# A minibinder for thiamine-phosphate synthase

Target, thiamine-phosphate synthase from Magnetococcales: MGTTAVNATVPPVLLITDPSLGPLLPERVAAALAGGVRHLLVRHKDANANTLLTLAQTLQPITQQHGAVLLIHDRLDIALALQAAGIHLPENGLPTRVARRLLPHGIIGRSCHSVAHAQQALQEGADYVTLSPVFATRSHPQAKPLGLEQFRLWREQINGPVLALGGVTPANAPLLRQAGADGVALMRGLLEEERPETAAYALICKISHGLAEHG

Starting binder, 69 residues: NNSELVERFEEILDIFEEIIEEDDDDDDEAKKKKKEIKKIAKKIRKMIKGEDPEELYELFAEIYERLKQ

In silico complex, binder last:
């Protein structure tokens, strides 16, 4: 039971895997973790279960080497099999209260697209939520991005930790911190950087100055 | 150990079945979904006691997909 509500449960930077990088993905994840990222979400959209399991098994030793937290997208069964730290639920995943019953001590995050859904997820036991998309993203070109001002207004209405997701990059992350994000979640914005280690270090430095928890 | 994981998988399946029983829908589509999930859960219970873990996670995936609908 952490009294400080610190880093291990609420990710200041949540790195989400991009399987389109194929064989390059493990080395880019390792580079980002070497730069100081400490939370990895293993996600493989549209993959069958064994492909997701294999990806998680490939990345787990890398997270262990760097003392990083491993979260599994959606699949509680896989998270238990690998003894991962927890899960991140998609919007249409299991009810948050059910996931908390199954993982009373694990980390549970949830993807949310409205204030009401975010409040419900936190009330039901999520440790953090993501609000997405904040900026335009190639992953969901039809979704209307929230934008920085709307994100600030929504953040103010939510009681609990909120991460910003969608089109996030090291360049725009400090603006999200200034708007009240407790952390940022990103995929291509870090993994596709020329030097992911340096980009990760710079990102963490930039958002830590904006994350004055006591101020 | 392996017996602790089997116990946790049984717990997951019990809760999945509880969720579908709490669903108030009585139409034919809802009844079909409940029946299909129970059938898949029965297959998983046999597999976690047996020999073929390769299909185990694919059967879990089938339940997850149906629960999302």
């Amino acid at each position: 039971m952490g009294t400080t509500a610190v880093n291990a449960t609420v990710p200041p930077v949540l790195l989400i895997t991009d399987p389109s990088l194929g064989p390059l993905l493990p080395e880019r994840v390792a580079a980002a973790l070497a730069g100081g990222v400490r939370h990895l979400l293993v996600r493989h959209k549209d993959a069958n279960a064994n492909t997701l399991l294999t990806l998680a098994q490939t990345l787990q030793p890398i997270t262990q080497q760097h003392g990083a937290v491993l979260l599994i997208h959606d699949r509680l069964d896989i998270a238990l099999a690998l003894q991962a730290a927890g899960i991140h639920l998609p919007e249409n995943g299991l009810p948050t209260r059910v996931a908390r019953r199954l993982l009373p001590h694990g980390i549970i995050g949830r993807s949310c697209h409205s204030v009401a859904h975010a409040q419900q997820a936190l009330q039901e036991g999520a440790d953090y939520v993501t609000l997405s998309p904040v900026f335009a993203t190639r992953s969901h070109p039809q979704a209307k991005p929230l934008g920085l001002e709307q994100f600030r207004l929504w953040r103010e209405q939510i009681n609990g930790p909120v991460l910003a997701l969608g089109g996030v990059t090291p360049a725009n992350a400090p603006l999200l911190r200034q708007a009240g994000a407790d952390g940022v979640a990103l995929m291509r914005g870090l993994l596709e950087e020329e030097r992911p280690e340096t980009a990760a270090y710079a990102l963490i430095c930039k958002i830590s100055h904006g994350l004055a928890e006591h101020g | 150990n392996n017996s602790e994981l089997v116990e946790r998988f049984e717990e997951i399946l019990d809760i999945f079945e509880e969720i579908i029983e709490e669903d108030d829908d009585d139409d034919d589509e809802a009844k079909k979904k409940k029946k299909e999930i129970k059938k898949i859960a029965k297959k998983i219970r046999k597999m976690i006691k047996g020999e073929d873990p390769e299909e185990l996670y694919e059967l879990f995936a089938e339940i997850y997909e149906r629960l999302k609908q």

The site on the target combines hydrophobic residues (Leu53, Leu76, Ile78, Leu80, Ala81, Leu94, Val98 and Leu102) with polar ones, including Asn50, Arg75, Asp77, Asn92 and Arg101. The binder meets it with helices 1 and 3.

All structures and binding outcomes here are computed, and none comes from an assay. Mutations are always in the binder, and each variant is compared with the parent sequence, the best design up to that point.

## Around target Asp77

Is binding predicted to be better after p.Ile12Val and p.Glu21Asp, or not?

Better, yes. Binder Ile12 packs against target Asp77, Leu80 and Leu102, whereas valine, one carbon smaller, keeps only Leu102. Position 21 has no lasting contact in either form. A lighter footprint does not by itself explain the gain, and either mutation could be responsible. Both enter the parent sequence.

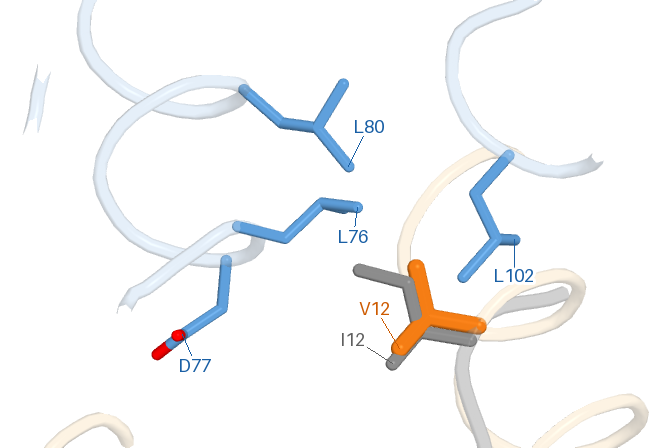
p.Ile12Val beside target Leu76, Asp77, Leu80 and Leu102, with the old side chain gray, the new one orange and target residues blue. These views use one predicted model apiece and draw its polar contacts as dashes; the text goes by what most predictions agree on, which may be fewer bonds.

What is the verdict on p.Val6Gly with p.Tyr64Phe: a help, a hindrance, or neither?

A large hindrance to predicted binding. Phenylalanine retains the packing on target Arg75, Asp77 and Leu94. Lacking tyrosine's hydroxyl, however, it loses the hydrogen bonds to the Asp77 side chain and the Leu76 and Asp77 backbone. Binder position 6 has no steady target contact, but glycine there may loosen helix 1, whose Leu5 and Arg8 both leave target Leu80. The two effects cannot be separated, and the parent sequence stays.

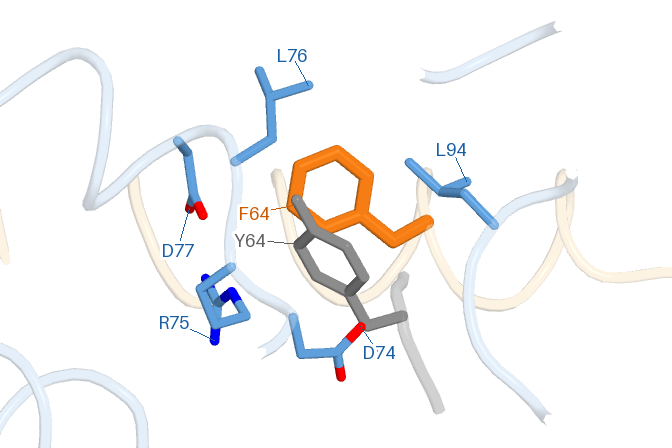
p.Tyr64Phe with target Asp74, Arg75, Leu76, Asp77 and Leu94.

Is the combination of p.Asn1Ser, p.Asp23Met, p.Glu54Ala and p.Tyr64Phe favourable or unfavourable for binding?

Unfavourable, as modelled. Binder Phe64 rests on target Leu76, Asp77 and Leu94, again without the hydrogen bonds. Position 54 loses its backbone hydrogen bond to target Asn50, while loop positions 1 and 23 remain out of contact. Either polar loss might matter, but neither is tested alone. The variant is set aside.

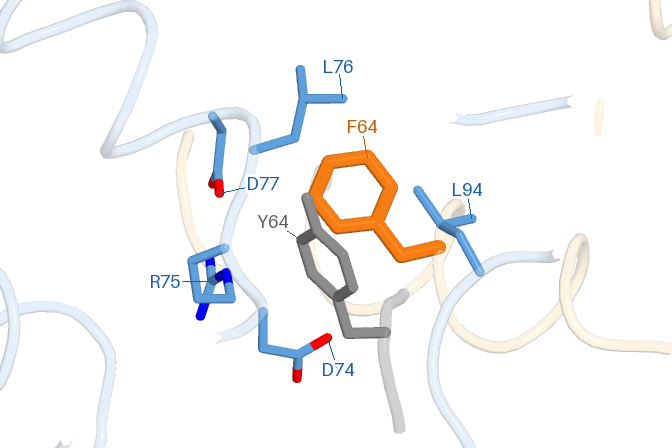
p.Tyr64Phe among target Asp74, Arg75, Leu76, Asp77 and Leu94.

How do p.Glu11Gln, p.Glu18Pro, p.Glu54Asp and p.Tyr64Met together affect the bound state?

It is predicted to be destabilised. The pose shifts, with binder Gln11 leaving target Leu102 and Asp54 only grazing target Asn50. Binder Met64 keeps the packing on target Asp77 and Leu94 but none of the hydrogen bonds. Proline at 18 removes a salt bridge to target Arg101 and, having no backbone NH, may also kink helix 1. None of these mutations is kept.

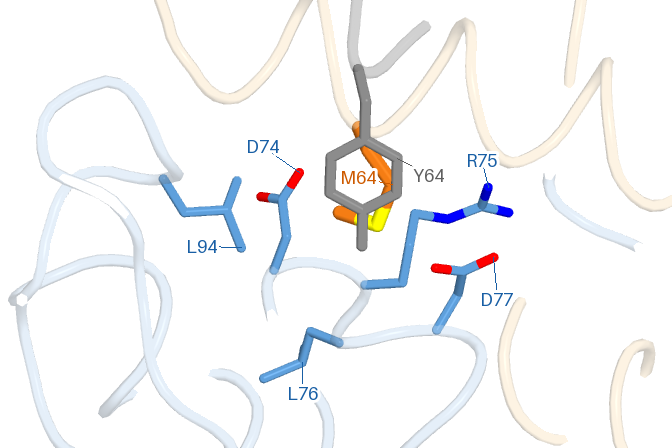
p.Tyr64Met with target Asp74, Arg75, Leu76, Asp77 and Leu94.

## The Asn50 edge of the target and the binder's phenylalanines

If p.Arg8Tyr and p.Glu58Met were the only differences from the parent sequence, would binding remain the same?

No, it is expected to fall sharply. The variant finds no reliable placement on the target. In the parent, binder Arg8 lies on target Leu80 and hydrogen-bonds to the Leu102 backbone. Binder Glu58 hydrogen-bonds to the backbone of target Ala49 and Asn50 and to the Asn50 side chain. Tyrosine lacks arginine's flexible reach and methionine cannot stand in for a carboxylate, so both anchors may suffer. The parent sequence stands.

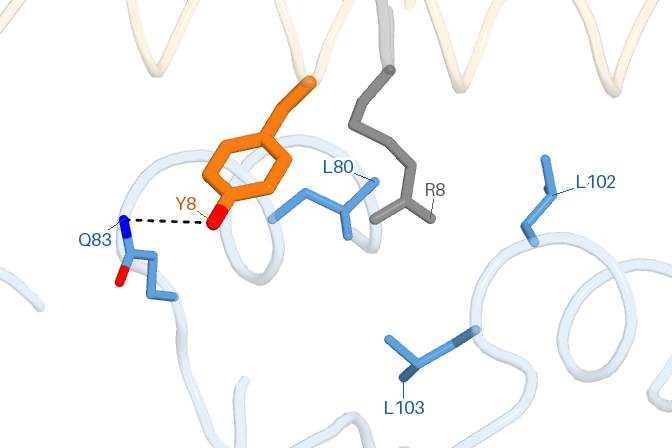
p.Arg8Tyr near target Leu80, Gln83, Leu102 and Leu103.

Which bin fits p.Phe9Lys with p.Glu58Ser: stronger binder, weaker binder, or no change?

A much weaker binder, by prediction. Binder Phe9 packs on target Asp77. Lysine might seem a natural partner for that acid, yet it forms no steady contact. Serine at 58, probably too short, gives up the glutamate's contacts with target Asn48, Ala49 and Asn50, and binder Glu54 also lets go of Asn50. The pair is dropped.

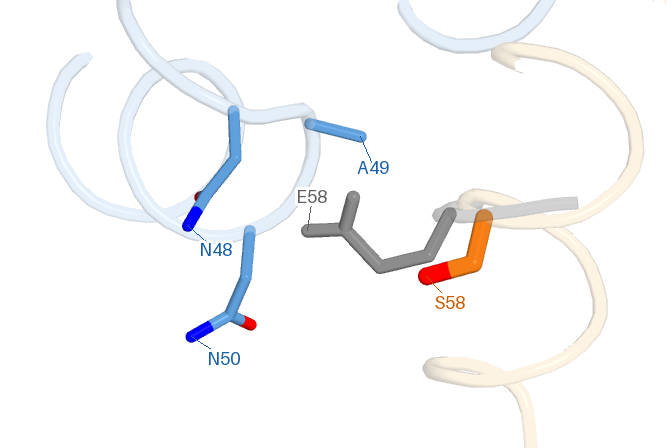
p.Glu58Ser near target Asn48, Ala49 and Asn50.

Is binding better after p.Glu11Ile, p.Pro53Val, p.Glu54Thr and p.Phe60Leu, or not?

It is not; the prediction is far worse. No dependable pose emerges. In the parent, binder Glu11 touches target Leu102, Glu54 meets target Asn50 and Phe60 packs on target Asp77, while Pro53 makes no steady contact. Leucine is hydrophobic but has no flat ring, and the three β-branched replacements may suit helices poorly. Blame cannot be assigned, and the parent sequence is retained.

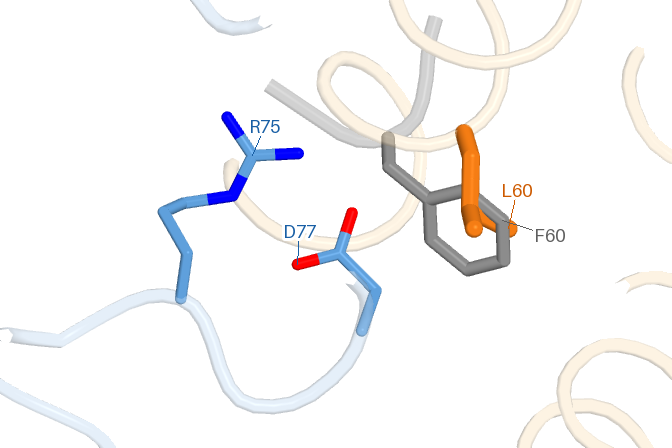
p.Phe60Leu beside target Arg75 and Asp77.

Do p.Pro53Thr and p.Phe60Asn help binding, hinder it, or neither?

They are predicted to hinder it greatly. Again the binder has no convincing position. Small, polar asparagine replaces the ring that packs on target Asp77, which suggests that binder position 60 needs nonpolar bulk. However, this variant and the previous one both remove Pro53, which could shape helix 3 without touching the target. Neither mutation is carried forward.

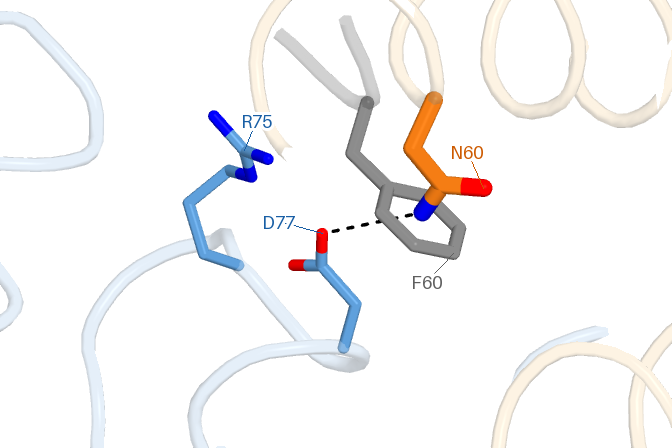
p.Phe60Asn beside target Arg75 and Asp77.

## Target Leu94 and Leu102

Taken together, are p.Leu5Val, p.Glu11Phe, p.Leu67Phe and p.Lys68Arg favourable or unfavourable?

Unfavourable for predicted binding. Binder Arg68 preserves the salt bridge to target Asp74 and trades packing on Asn92 for a backbone hydrogen bond, but the larger Phe67 only brushes target Leu94 and Pro95. On helix 1, Val5 exchanges target Leu80 for Gln83, and Phe11 exchanges target Leu102 for Pro104. Binder Phe16 also leaves target Leu94. Lost leucine packing may outweigh the new contacts, and the parent sequence is unchanged.

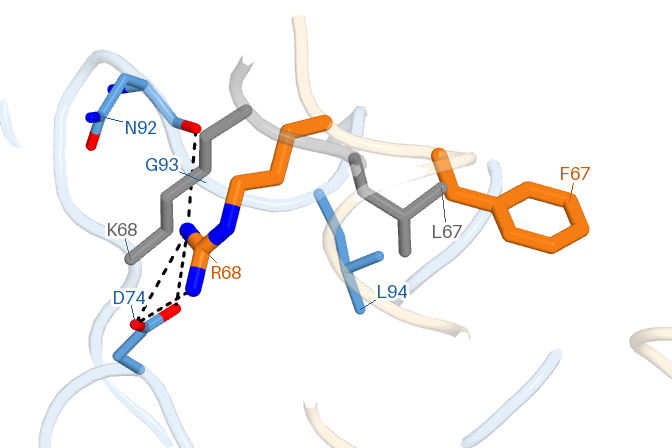
p.Lys68Arg and p.Leu67Phe with target Asp74, Asn92, Gly93 and Leu94.

What do p.Val12Arg, p.Glu58Asp, p.Ala61Gln and p.Leu67Phe do to the bound state?

They strongly destabilise it in the model. Yet several contacts appear. Binder Arg12 reaches target Leu80 and hydrogen-bonds to the Leu102 backbone, Gln61 hydrogen-bonds to target Arg75, and Phe67 packs on target Leu94 and Val98. Against that, binder Arg8 loses the very contacts Arg12 gains, and Asp58, despite keeping its charge, no longer holds the target's Asn50 edge. Bulk at 12 or 61 may crowd the interface. The variant is discarded.

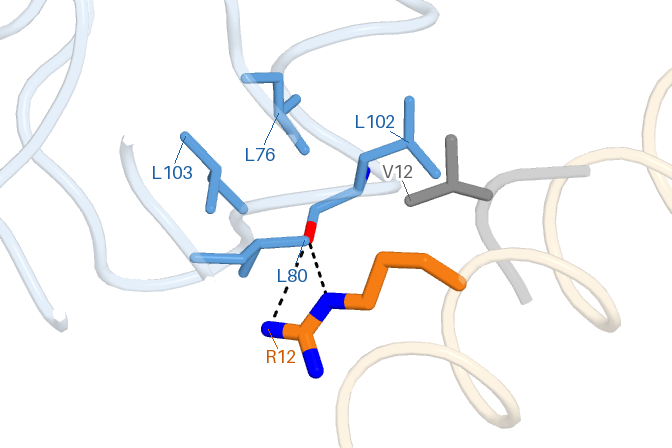
p.Val12Arg with target Leu76, Leu80, Leu102 and Leu103.

Would binding remain the same with p.Val12Ala, p.Ile15Thr, p.Phe16Val and p.Tyr64Phe?

No, it is predicted to increase. Binder Ala12 just brushes target Leu80 and Leu102, Thr15 keeps the packing on target Arg101 and Leu102, and Val16 gives up target Leu94 for a light touch on Leu102. Binder Arg8 moves, now hydrogen-bonding to target Gln83 and the backbone of Leu80 and Ala81. Smaller side chains may let helix 1 settle differently.

Binder Phe64 packs on target Leu76, Asp77 and Leu94. The same mutation appears in two earlier variants that fare worse, so its hydroxyl is dispensable in this setting, though removing it is not shown to help. All four mutations enter the parent sequence.

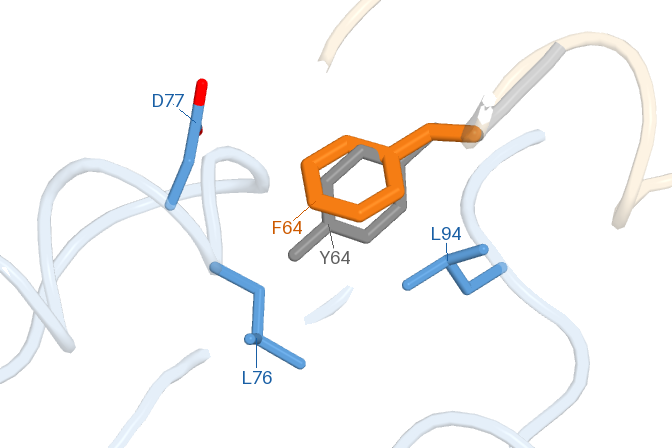
p.Tyr64Phe with target Leu76, Asp77 and Leu94, the old binder being laid onto the new pose.

## The binder's aromatic face and its neighbours

Where do p.Phe9Leu, p.Tyr57Leu, p.Phe60Tyr and p.Lys68Arg place the variant: stronger, weaker, or unchanged?

Much weaker in predicted binding. Binder Leu9 keeps target Asp77 and Ala81 but loses Leu80. Binder Leu57 holds target Ala49, Leu53, Asp77 and Ile78 but falls short of Ala81. Binder Tyr60 still packs on target Asp77, with no new hydrogen bond, and Arg68 adds a salt bridge to target Asp74. The rings at 9 and 57 plausibly cover this surface better than leucines do. The parent sequence stays.

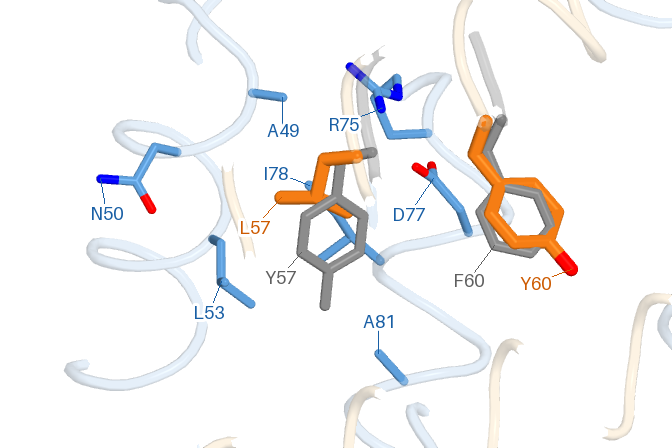
p.Tyr57Leu and p.Phe60Tyr with target Ala49, Asn50, Leu53, Arg75, Asp77, Ile78 and Ala81.

Is binding better after p.Thr15Asp and p.Phe60Lys, or not?

Not; it is computed to be far worse. The charges look complementary, since binder position 15 faces target Arg101 and position 60 faces target Asp77, but no trustworthy pose results. Both original residues serve as packing partners, with Thr15 also against target Leu102. Burying charges there may cost more than ion pairs can repay. Both mutations are left behind.

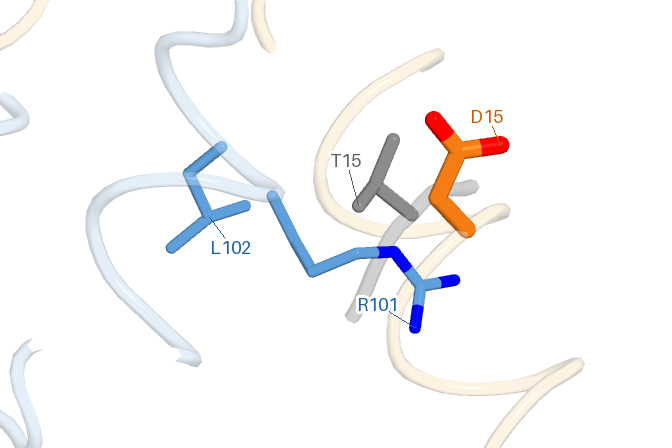
p.Thr15Asp near target Arg101 and Leu102, with the variant laid onto the earlier design's pose.

Are p.Phe9Tyr, p.Thr15Trp, p.Val16Leu and p.Ala61Gln a help, a hindrance, or neither?

A severe hindrance, according to the prediction. The variant has no credible docking position. In the parent, binder Phe9 lies on target Asp77, Leu80 and Ala81, Thr15 and Val16 face target Leu102, and Ala61 grazes target Arg75. Every replacement is larger, so crowding is a reasonable inference, although no single culprit is identified. The parent sequence is kept.

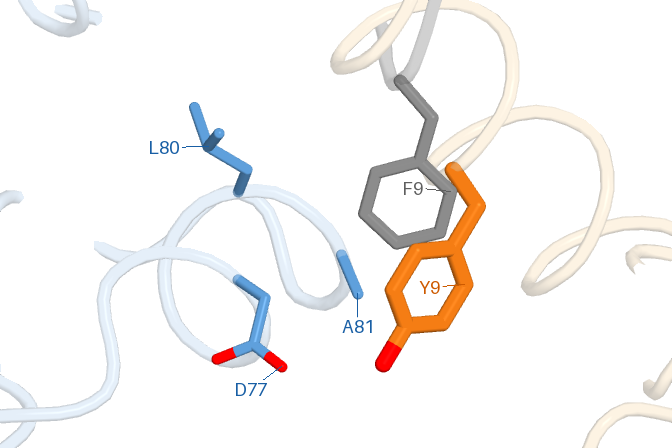
p.Phe9Tyr with target Asp77, Leu80 and Ala81.

Is the set p.Asp27Ser, p.Glu55Ala, p.Leu56Val and p.Ala61Gly favourable or unfavourable for binding?

Favourable, as computed. Binder positions 27, 55 and 56 have no steady target contact before or after, and Gly61 skims target Arg75 just as alanine does. The contacts do not account for the gain. Reduced negative charge or a subtle repacking of helix 3 might contribute. This variant becomes the parent sequence.

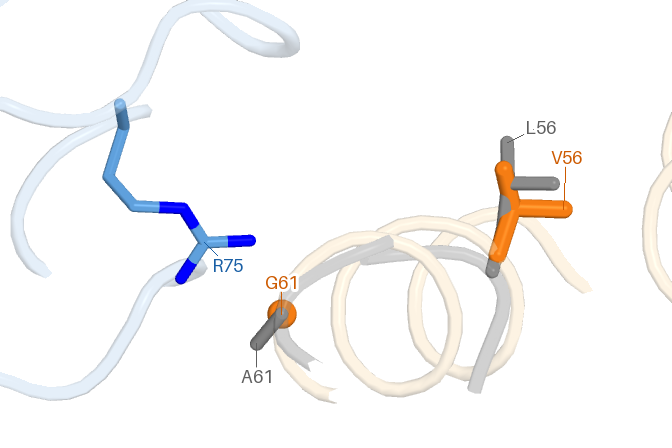
p.Ala61Gly and p.Leu56Val, with target Arg75.

How would you characterise the impact of p.Glu7Lys, p.Glu54Asp, p.Gly61Ala and p.Arg66Ile on the bound state?

It is predicted to be essentially unaltered. Binder positions 7 and 66 stay out of contact, the shorter Asp54 reduces packing on target Asn50 to a graze, and Ala61 lightly touches target Arg75. Unless effects cancel, position 61 accepts glycine and alanine about equally. The parent sequence remains in place.

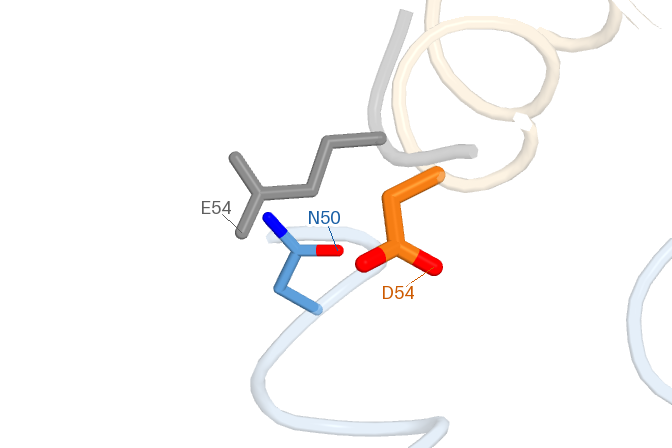
p.Glu54Asp beside target Asn50.

## The resulting interface

The best design overall carries p.Val12Ala (originally isoleucine), p.Ile15Thr, p.Phe16Val, p.Glu21Asp, p.Asp27Ser, p.Glu55Ala, p.Leu56Val, p.Ala61Gly and p.Tyr64Phe. It is predicted to bind far better than the starting binder, with a confidently modelled interface.

Final sequence: NNSELVERFEEALDTVEEIIDEDDDDSDEAKKKKKEIKKIAKKIRKMIKGEDPEAVYELFGEIFERLKQ

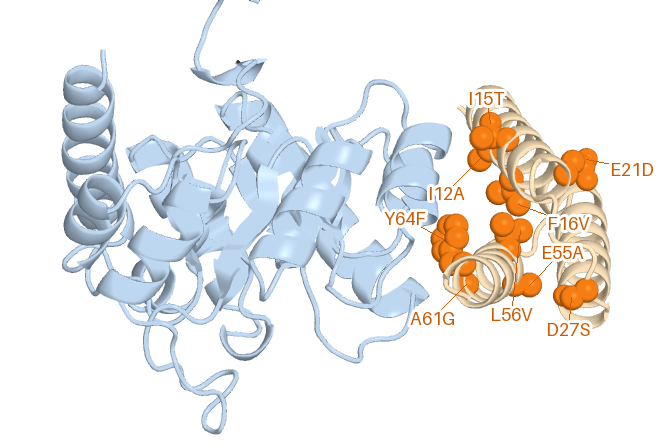
The final complex, with the target pale blue, the binder pale orange and side chains that differ from the start shown as orange spheres.

Because every variant combines mutations, preferences at single positions are inferences. The predictions favour an aromatic face around target Asp77, made of binder Phe9, Tyr57, Phe60 and Phe64. These rings also cover target Leu53, Leu76, Ile78, Leu80, Ala81 and Leu94. They favour modest side chains at binder positions 12, 15 and 16, facing target Leu102, and glycine or alanine at 61, beside target Arg75.

Long polar side chains hold the rim. Binder Arg8 hydrogen-bonds to target Gln83 and the nearby backbone, Glu18 and Glu22 pair with target Arg101, and Lys68 meets target Asn92. Binder Glu58 has no steady contact in the final model, but every variant replacing it fares far worse, so keeping it is prudent.

The predictions argue against replacing the rings at binder positions 9, 57 and 60, particularly with a charge aimed at target Asp77. They also disfavour bulk at 12, 15 or 61, and variants with proline or glycine in helix 1. An added hydrogen bond or salt bridge does not, on its own, signal better predicted binding.